Substitutions in a minibinder against a Cyanovirin-N domain-containing protein

The target was a Cyanovirin-N domain-containing protein from Didymosphaeriaceae, possibly just one domain of it: MRTTLLLLSTLVAIGFATPVQQAPQPPVSCTGNQKENILVSHDYKFSPTSDTYEICNGLCFDFPAEYNNSISAIDPNDHATQTCTLYECRAGGAGAVVIGNSRVNDLRTLVPNLDKQASSILCSWTG

The starting minibinder was: MIEERLRELFREMQRLLRQMEEVRRRLERYYQEGASSEGERRRMAADQREMARLHKELERANAIYQALYKIANQ

Predicted complex (target, then binder):
Amino acid sequence: MRTTLLLLSTLVAIGFATPVQQAPQPPVSCTGNQKENILVSHDYKFSPTSDTYEICNGLCFDFPAEYNNSISAIDPNDHATQTCTLYECRAGGAGAVVIGNSRVNDLRTLVPNLDKQASSILCSWTG
Amino acid sequence: MIEERLRELFREMQRLLRQMEEVRRRLERYYQEGASSEGERRRMAADQREMARLHKELERANAIYQALYKIANQ
Repeated sequence: MRTTLLLLSTLVAIGFATPVQQAPQPPVSCTGNQKENILVSHDYKFSPTSDTYEICNGLCFDFPAEYNNSISAIDPNDHATQTCTLYECRAGGAGAVVIGNSRVNDLRTLVPNLDKQASSILCSWTG
Repeated sequence: MIEERLRELFREMQRLLRQMEEVRRRLERYYQEGASSEGERRRMAADQREMARLHKELERANAIYQALYKIANQ
């Protein structure tokens, strides 16, 4: 076991020990045409269960703990001007995949494959 | 040729993602703090339009990238 690597990974107490934008998300309030629903599921083709979450126009929405890194199907709703991007990491991290406004029954079909890897989504529209 | 084009598109998509991040940070402030003055509401609306514009550019670049990626990997 290499102590140098462990020390680097444990340097969280310096700069990376501050919750690196992982503090609980403050409630983000948006109303009217600034919010939309998305449908998520642990299961391919949304069967047997799925859940709905509200998102705000132009903001990154971090999936709640029950869906972080555990989504296999997602539907961003079919708005004519909406487009959505899934992220493996919060805040536009690596692994960004544009899904547009299309229902995705199986995240394994994405390039890159984000099945059970997605941590956030950003959707935007003109309204 | 295809691989060079793919690299160019990937760089363009990364540039767009960085620009979107800048706009997103401003939008987060507006939603968190409120846009109480008329000037603030106008700036928020402009940034919402800019986000939508950048995001559509990203969608277009990604569509081309995906099409070429499939060709390159047949």

All structures, and the effect of each sequence change, were inferred by computation rather than measured.

By the model's reckoning, the first variant, p.Asn62His, was about as good a binder as the starting design, which remained the template. Like asparagine, histidine at this helix 2 position rested against target Val98. The pose shifted, with binder Phe10 reaching target Thr10 and binder Tyr69 leaving target Val111.

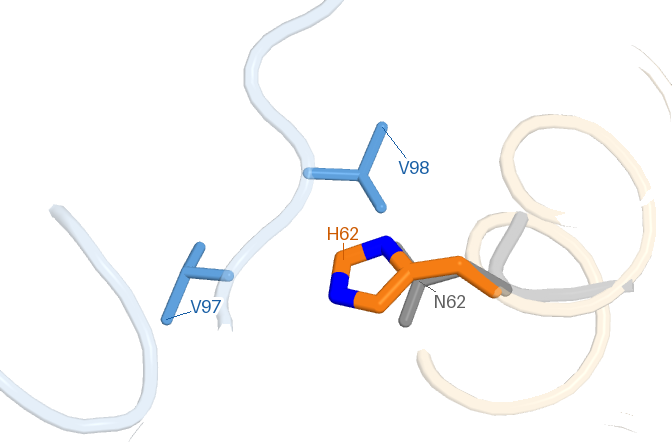
p.Asn62His, with the old binder overlaid on the new pose: old side chain gray, new one orange, target Val97 and Val98 blue. Only one of the repeated predictions is pictured each time, with dashes for its possible hydrogen bonds; a bond that most other predictions lack is treated as absent in the text.

Binding-wise, the p.Glu21Arg plus p.Gln32Asn variant was predicted to be badly impaired. Both positions lay in helix 1. Binder Glu21 had grazed target Ala91, whereas arginine found no lasting partner, and position 32 traded faint contact with target Pro27 and Val28 for Ser29. Such marginal contacts did not explain the large loss.

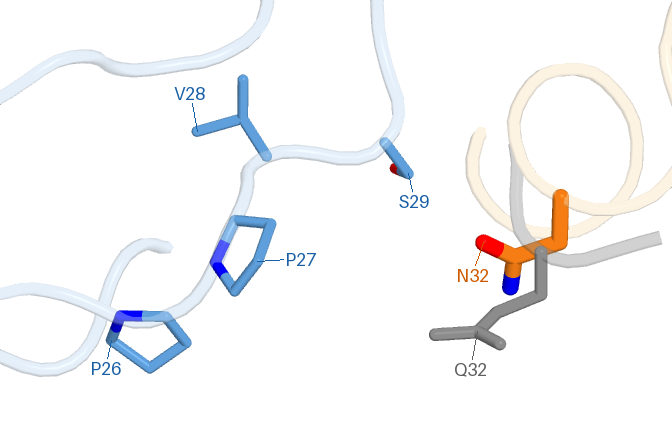
p.Gln32Asn beside target Pro26, Pro27, Val28 and Ser29.

For p.His55Asn, the computed call was far worse. Binder His55, in helix 2, had nestled against target Thr83, Cys84, Leu122 and Cys123 while hydrogen bonding to Thr85 and Ser124. With asparagine, the binder could not be placed reliably. The ring probably offered a combination of flat packing surface and polar nitrogens that a small amide could not match.

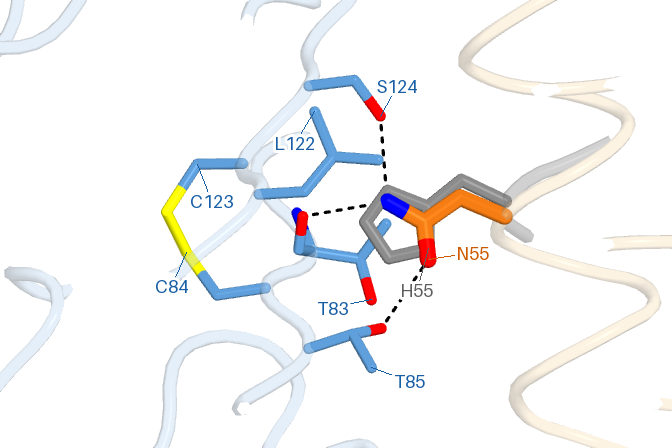
p.His55Asn among target Thr83 to Thr85 and Leu122 to Ser124.

The model judged p.Leu27Ala a much weaker binder than the template. Binder Leu27, in helix 1, had covered target Gly58, and the alanine variant had no dependable docking position. Glycine leaves its backbone exposed, and alanine may have been too short to reach it.

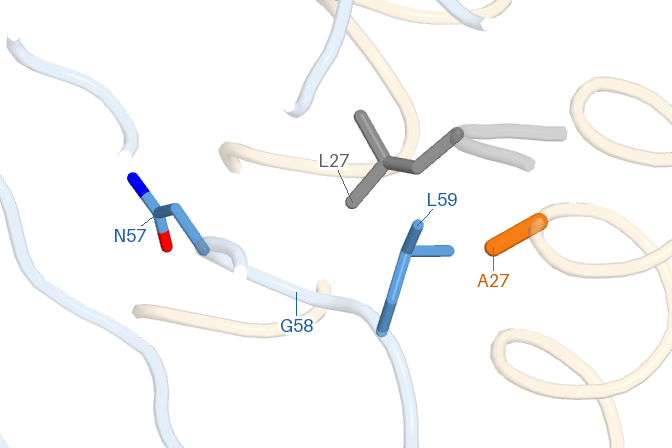
p.Leu27Ala opposite target Asn57, Gly58 and Leu59.

With p.Leu58Met and p.Tyr69Phe, predicted binding was impaired. In helix 2, binder Leu58 had leaned on target Val98, and binder Tyr69 on target Val111. Neither replacement held a steady contact, and the pose moved. Both substitutions were conservative, so exact shape may have mattered, though their effects could not be separated.

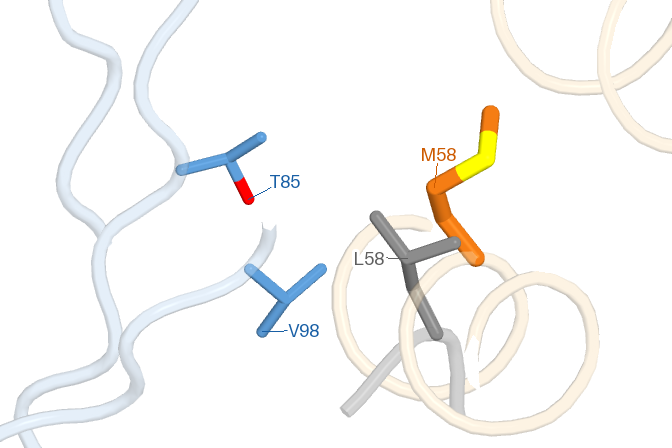
p.Leu58Met near target Thr85 and Val98.

For p.Leu27Lys with p.Tyr31Phe, the prediction was far worse. Binder Tyr31, in helix 1, had touched target Val28, Cys56 and Leu59 and hydrogen bonded to Gln34 and the Asn57 backbone. Phenylalanine, lacking the hydroxyl, kept only Leu59. The new lysine still reached target Gly58 and added Leu59, and binder His55 gained packing against target Ser124. The lost hydrogen bonds were a plausible cause, but so was putting a charge where leucine had been.

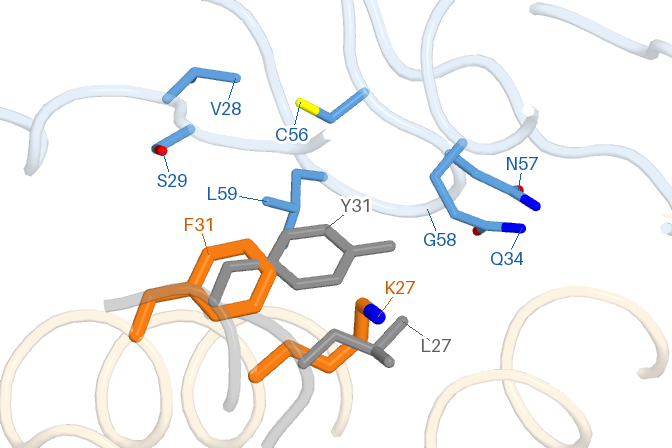
p.Tyr31Phe and p.Leu27Lys with target Val28, Gln34 and Cys56 to Leu59.

As modelled, p.His55Gln was a much weaker binder than the template, and its placement was uncertain. Glutamine reaches about as far as histidine and can hydrogen bond, yet it failed as asparagine had. This suggested that the target strands carrying Thr85 and Ser124 needed the ring itself.

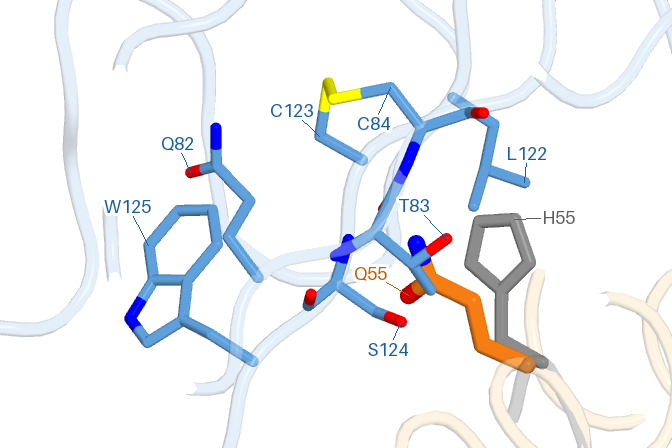
p.His55Gln overlaid on the earlier pose, with target Thr83, Cys84 and Leu122 to Ser124.

In binding terms, p.Arg24Leu with p.Glu59Lys was predicted to be severely impaired. Binder Arg24, in helix 1, had lain against target Cys60 and Leu122, and binder Glu59, in helix 2, against target Val98. One substitution removed a charge and the other reversed one, but no trustworthy complex emerged to show which mattered.

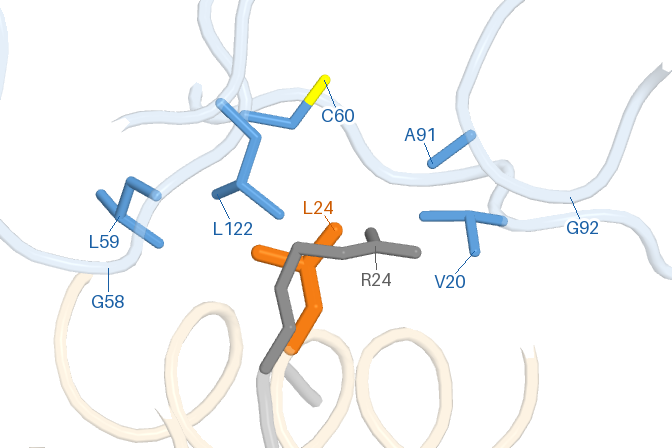
p.Arg24Leu near target Gly58, Leu59, Cys60 and Leu122.

For p.Gln48Tyr with p.Lys56Thr, both in helix 2, the model's call was far worse. Binder Gln48 had hydrogen bonded to target Gln34, whereas tyrosine merely pressed against Gln34 and Asn57. Threonine lost the lysine's faint contact with target Thr81 to Thr83. Bulk may have been a poor exchange for a hydrogen bond, although neither substitution was tested alone.

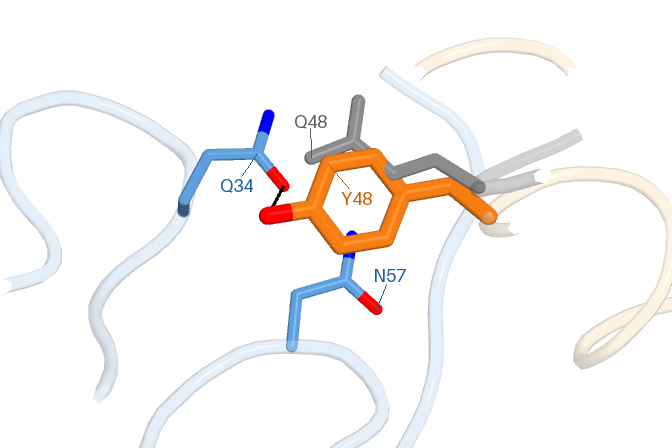
p.Gln48Tyr beside target Gln34 and Asn57.

The p.Leu17Tyr plus p.Gln32Asp variant was reckoned by the model to be a weaker binder than the template. In helix 1, tyrosine kept leucine's contacts with target Tyr87 and Ala96 and added Gly92 and Gly93. The aspartate only brushed target Ser29, which binder Tyr31 now also touched. The added contacts left the decline unexplained.

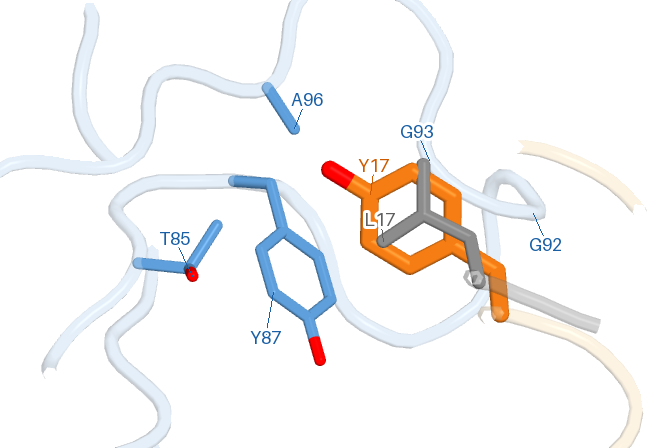
p.Leu17Tyr with target Tyr87, Gly92, Gly93 and Ala96.

With p.Arg24Phe and p.Glu28Ser, computed binding was heavily impaired, and the binder found no convincing position. Its Glu28, in helix 1, had rested on target Leu59, next to the arginine's site on Cys60 and Leu122. A hydrophobic residue at 24 may have fitted poorly, but here, as with leucine, a second substitution clouded the reading.

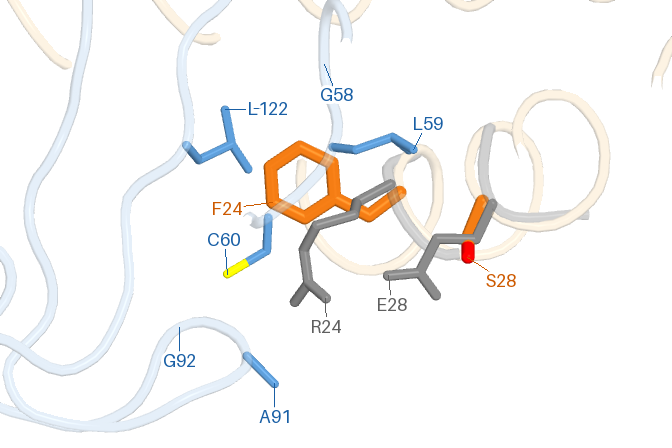
p.Arg24Phe and p.Glu28Ser overlaid on the earlier pose, with target Leu59, Cys60 and Leu122.

For p.Tyr31Leu with p.Glu59His, the predicted verdict was far worse, with no reliable pose. Leucine could not supply tyrosine's hydrogen bonds to target Gln34 and Asn57, echoing the phenylalanine variant. Replacing the glutamate that lay against target Val98 may also have contributed.

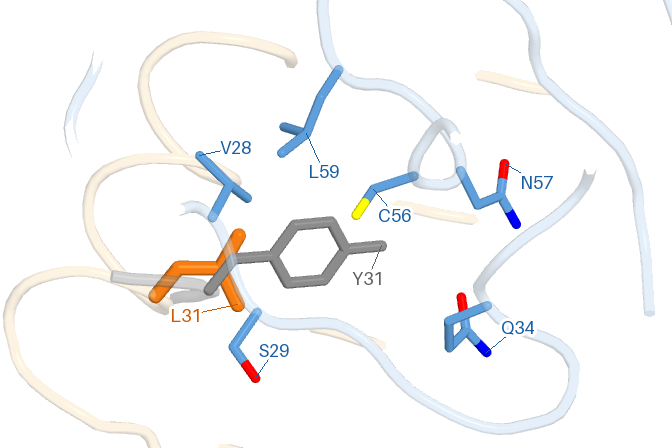
p.Tyr31Leu overlaid on the earlier pose, with target Gln34, Cys56, Asn57 and Leu59.

According to the model, p.Leu17Tyr with p.Gln32Met bound much more weakly than the template. The complex was too uncertain to show whether packing against target Tyr87 and Ala96 survived. The same tyrosine had fared less badly alongside aspartate, hinting that binder position 32 mattered despite its slight contact.

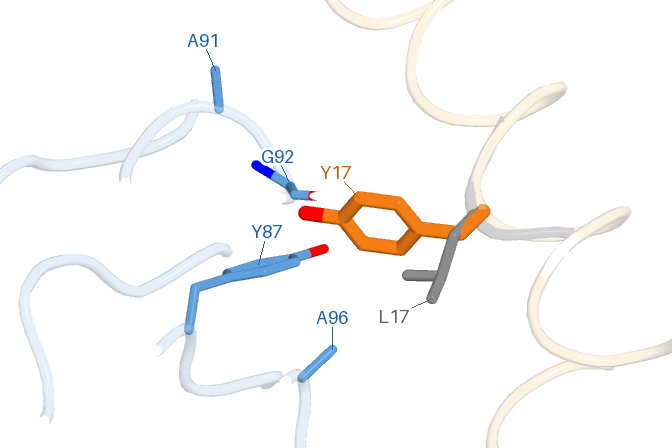
p.Leu17Tyr overlaid on the earlier pose, with target Tyr87, Ala91, Gly92 and Ala96.

Binding-wise, p.Arg24Ser with p.Ala61Val was predicted to be greatly improved, and this variant became the template. Serine exchanged arginine's packing against target Cys60 and Leu122 for a hydrogen bond to the Gly58 backbone. Position 61, in helix 2, had no lasting target contact before or after. Binder Asn62 gained a hydrogen bond to the backbone of target Ala96, while binder Gln66 lost its bond to that of target Val111. A short polar side chain may have suited the Gly58 loop, though valine could have helped indirectly.

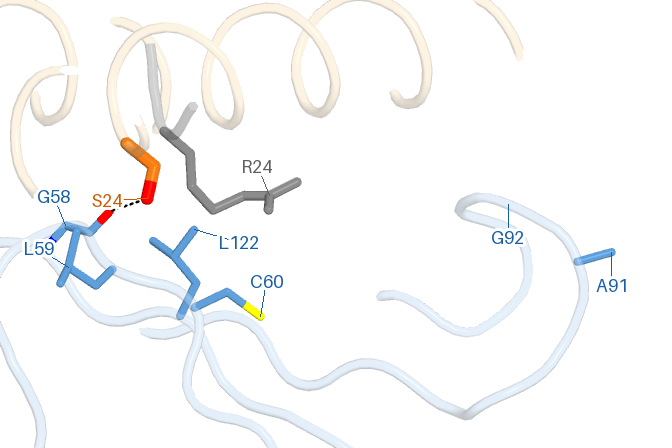
p.Arg24Ser near target Gly58, Leu59, Cys60 and Leu122.

For p.Gln14Lys with p.Ser24Asp, the computed call was no real difference, so neither was kept. Lysine, in helix 1, lost a glancing contact with target Gly92. Aspartate bonded to the target backbone at Cys60 instead of Gly58 and formed a salt bridge with target Arg90. Elsewhere, binder Gln32, Glu59 and Gln66 picked up target Val28, Thr83 and Val111, respectively, while binder Tyr31 lost packing against target Gln34 and binder Asn62 its bond to target Ala96. Gains and losses perhaps cancelled.

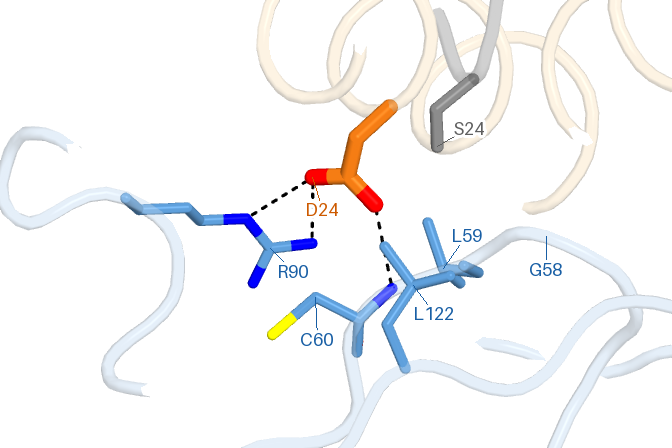
p.Ser24Asp with target Gly58, Cys60 and Arg90.

The model rated p.Asn62Met a much weaker binder than the template. Asparagine had touched target Val98 and hydrogen bonded to the backbone at Ala96 and Val98. Methionine spread over Ala96, Val97 and Val98 without either bond, although binder Gln66 regained target Val111. Covering polar backbone with a nonpolar side chain was the likely cost.

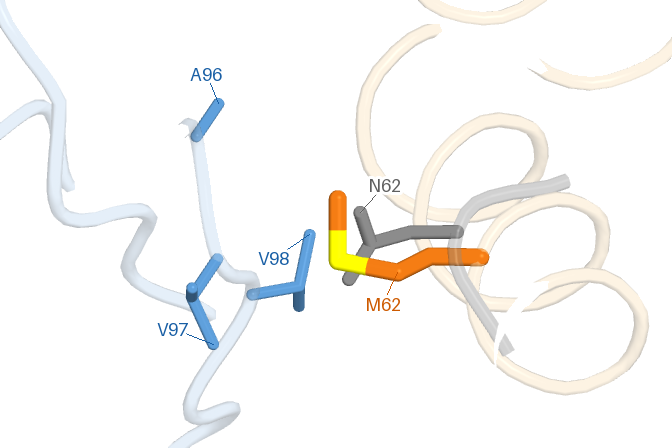
p.Asn62Met against target Ala96, Val97 and Val98.

With p.Asn62His, now on the serine and valine template, predicted binding was improved, and the substitution was kept. Histidine gave up the bond to target Ala96 but retained the one to the Val98 backbone while lying against Val97 and Val98. Binder Gln66 again bonded to target Val111. Since methionine had also added packing and restored that bond, histidine's own hydrogen bond probably made the difference. It had formed no such bond in the starting design, where the same substitution was neutral.

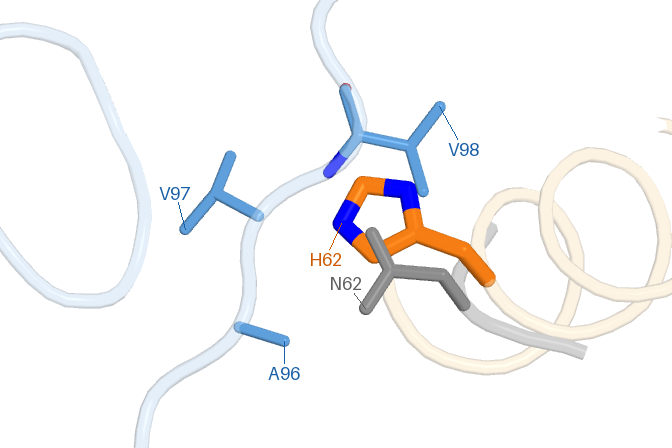
p.Asn62His against target Ala96, Val97 and Val98.

The best design carried p.Arg24Ser, p.Ala61Val and p.Asn62His, had a confidently modelled interface, and was predicted to bind far better than the start: MIEERLRELFREMQRLLRQMEEVSRRLERYYQEGASSEGERRRMAADQREMARLHKELERVHAIYQALYKIANQ

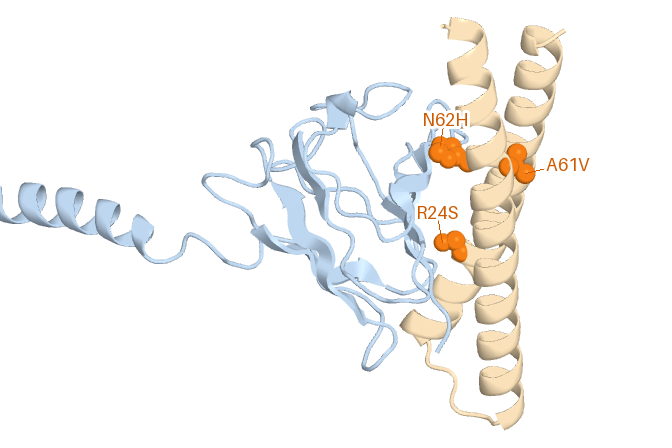
The final complex, with the target pale blue, the binder pale orange and the substituted side chains as orange spheres.

For this target, the predictions favored side chains that both packed and hydrogen bonded. The clearest cases were binder His55, on the target strands around Thr85 and Ser124, and binder His62, on target Val97 and Val98 once the binder carried Ser24 and Val61. They also favored leucine's reach at binder position 27, over target Gly58. Paired substitutions gave less certain support for binder Tyr31 and Gln48 near target Gln34, a short polar residue at 24, leucines at 17 and 58, glutamates at 28 and 59, and tyrosine at 69. The predictions argued against amides at 55, alanine at 27 and methionine at 62 and, more tentatively, against large hydrophobic residues at 24 or losing the hydroxyl at 31.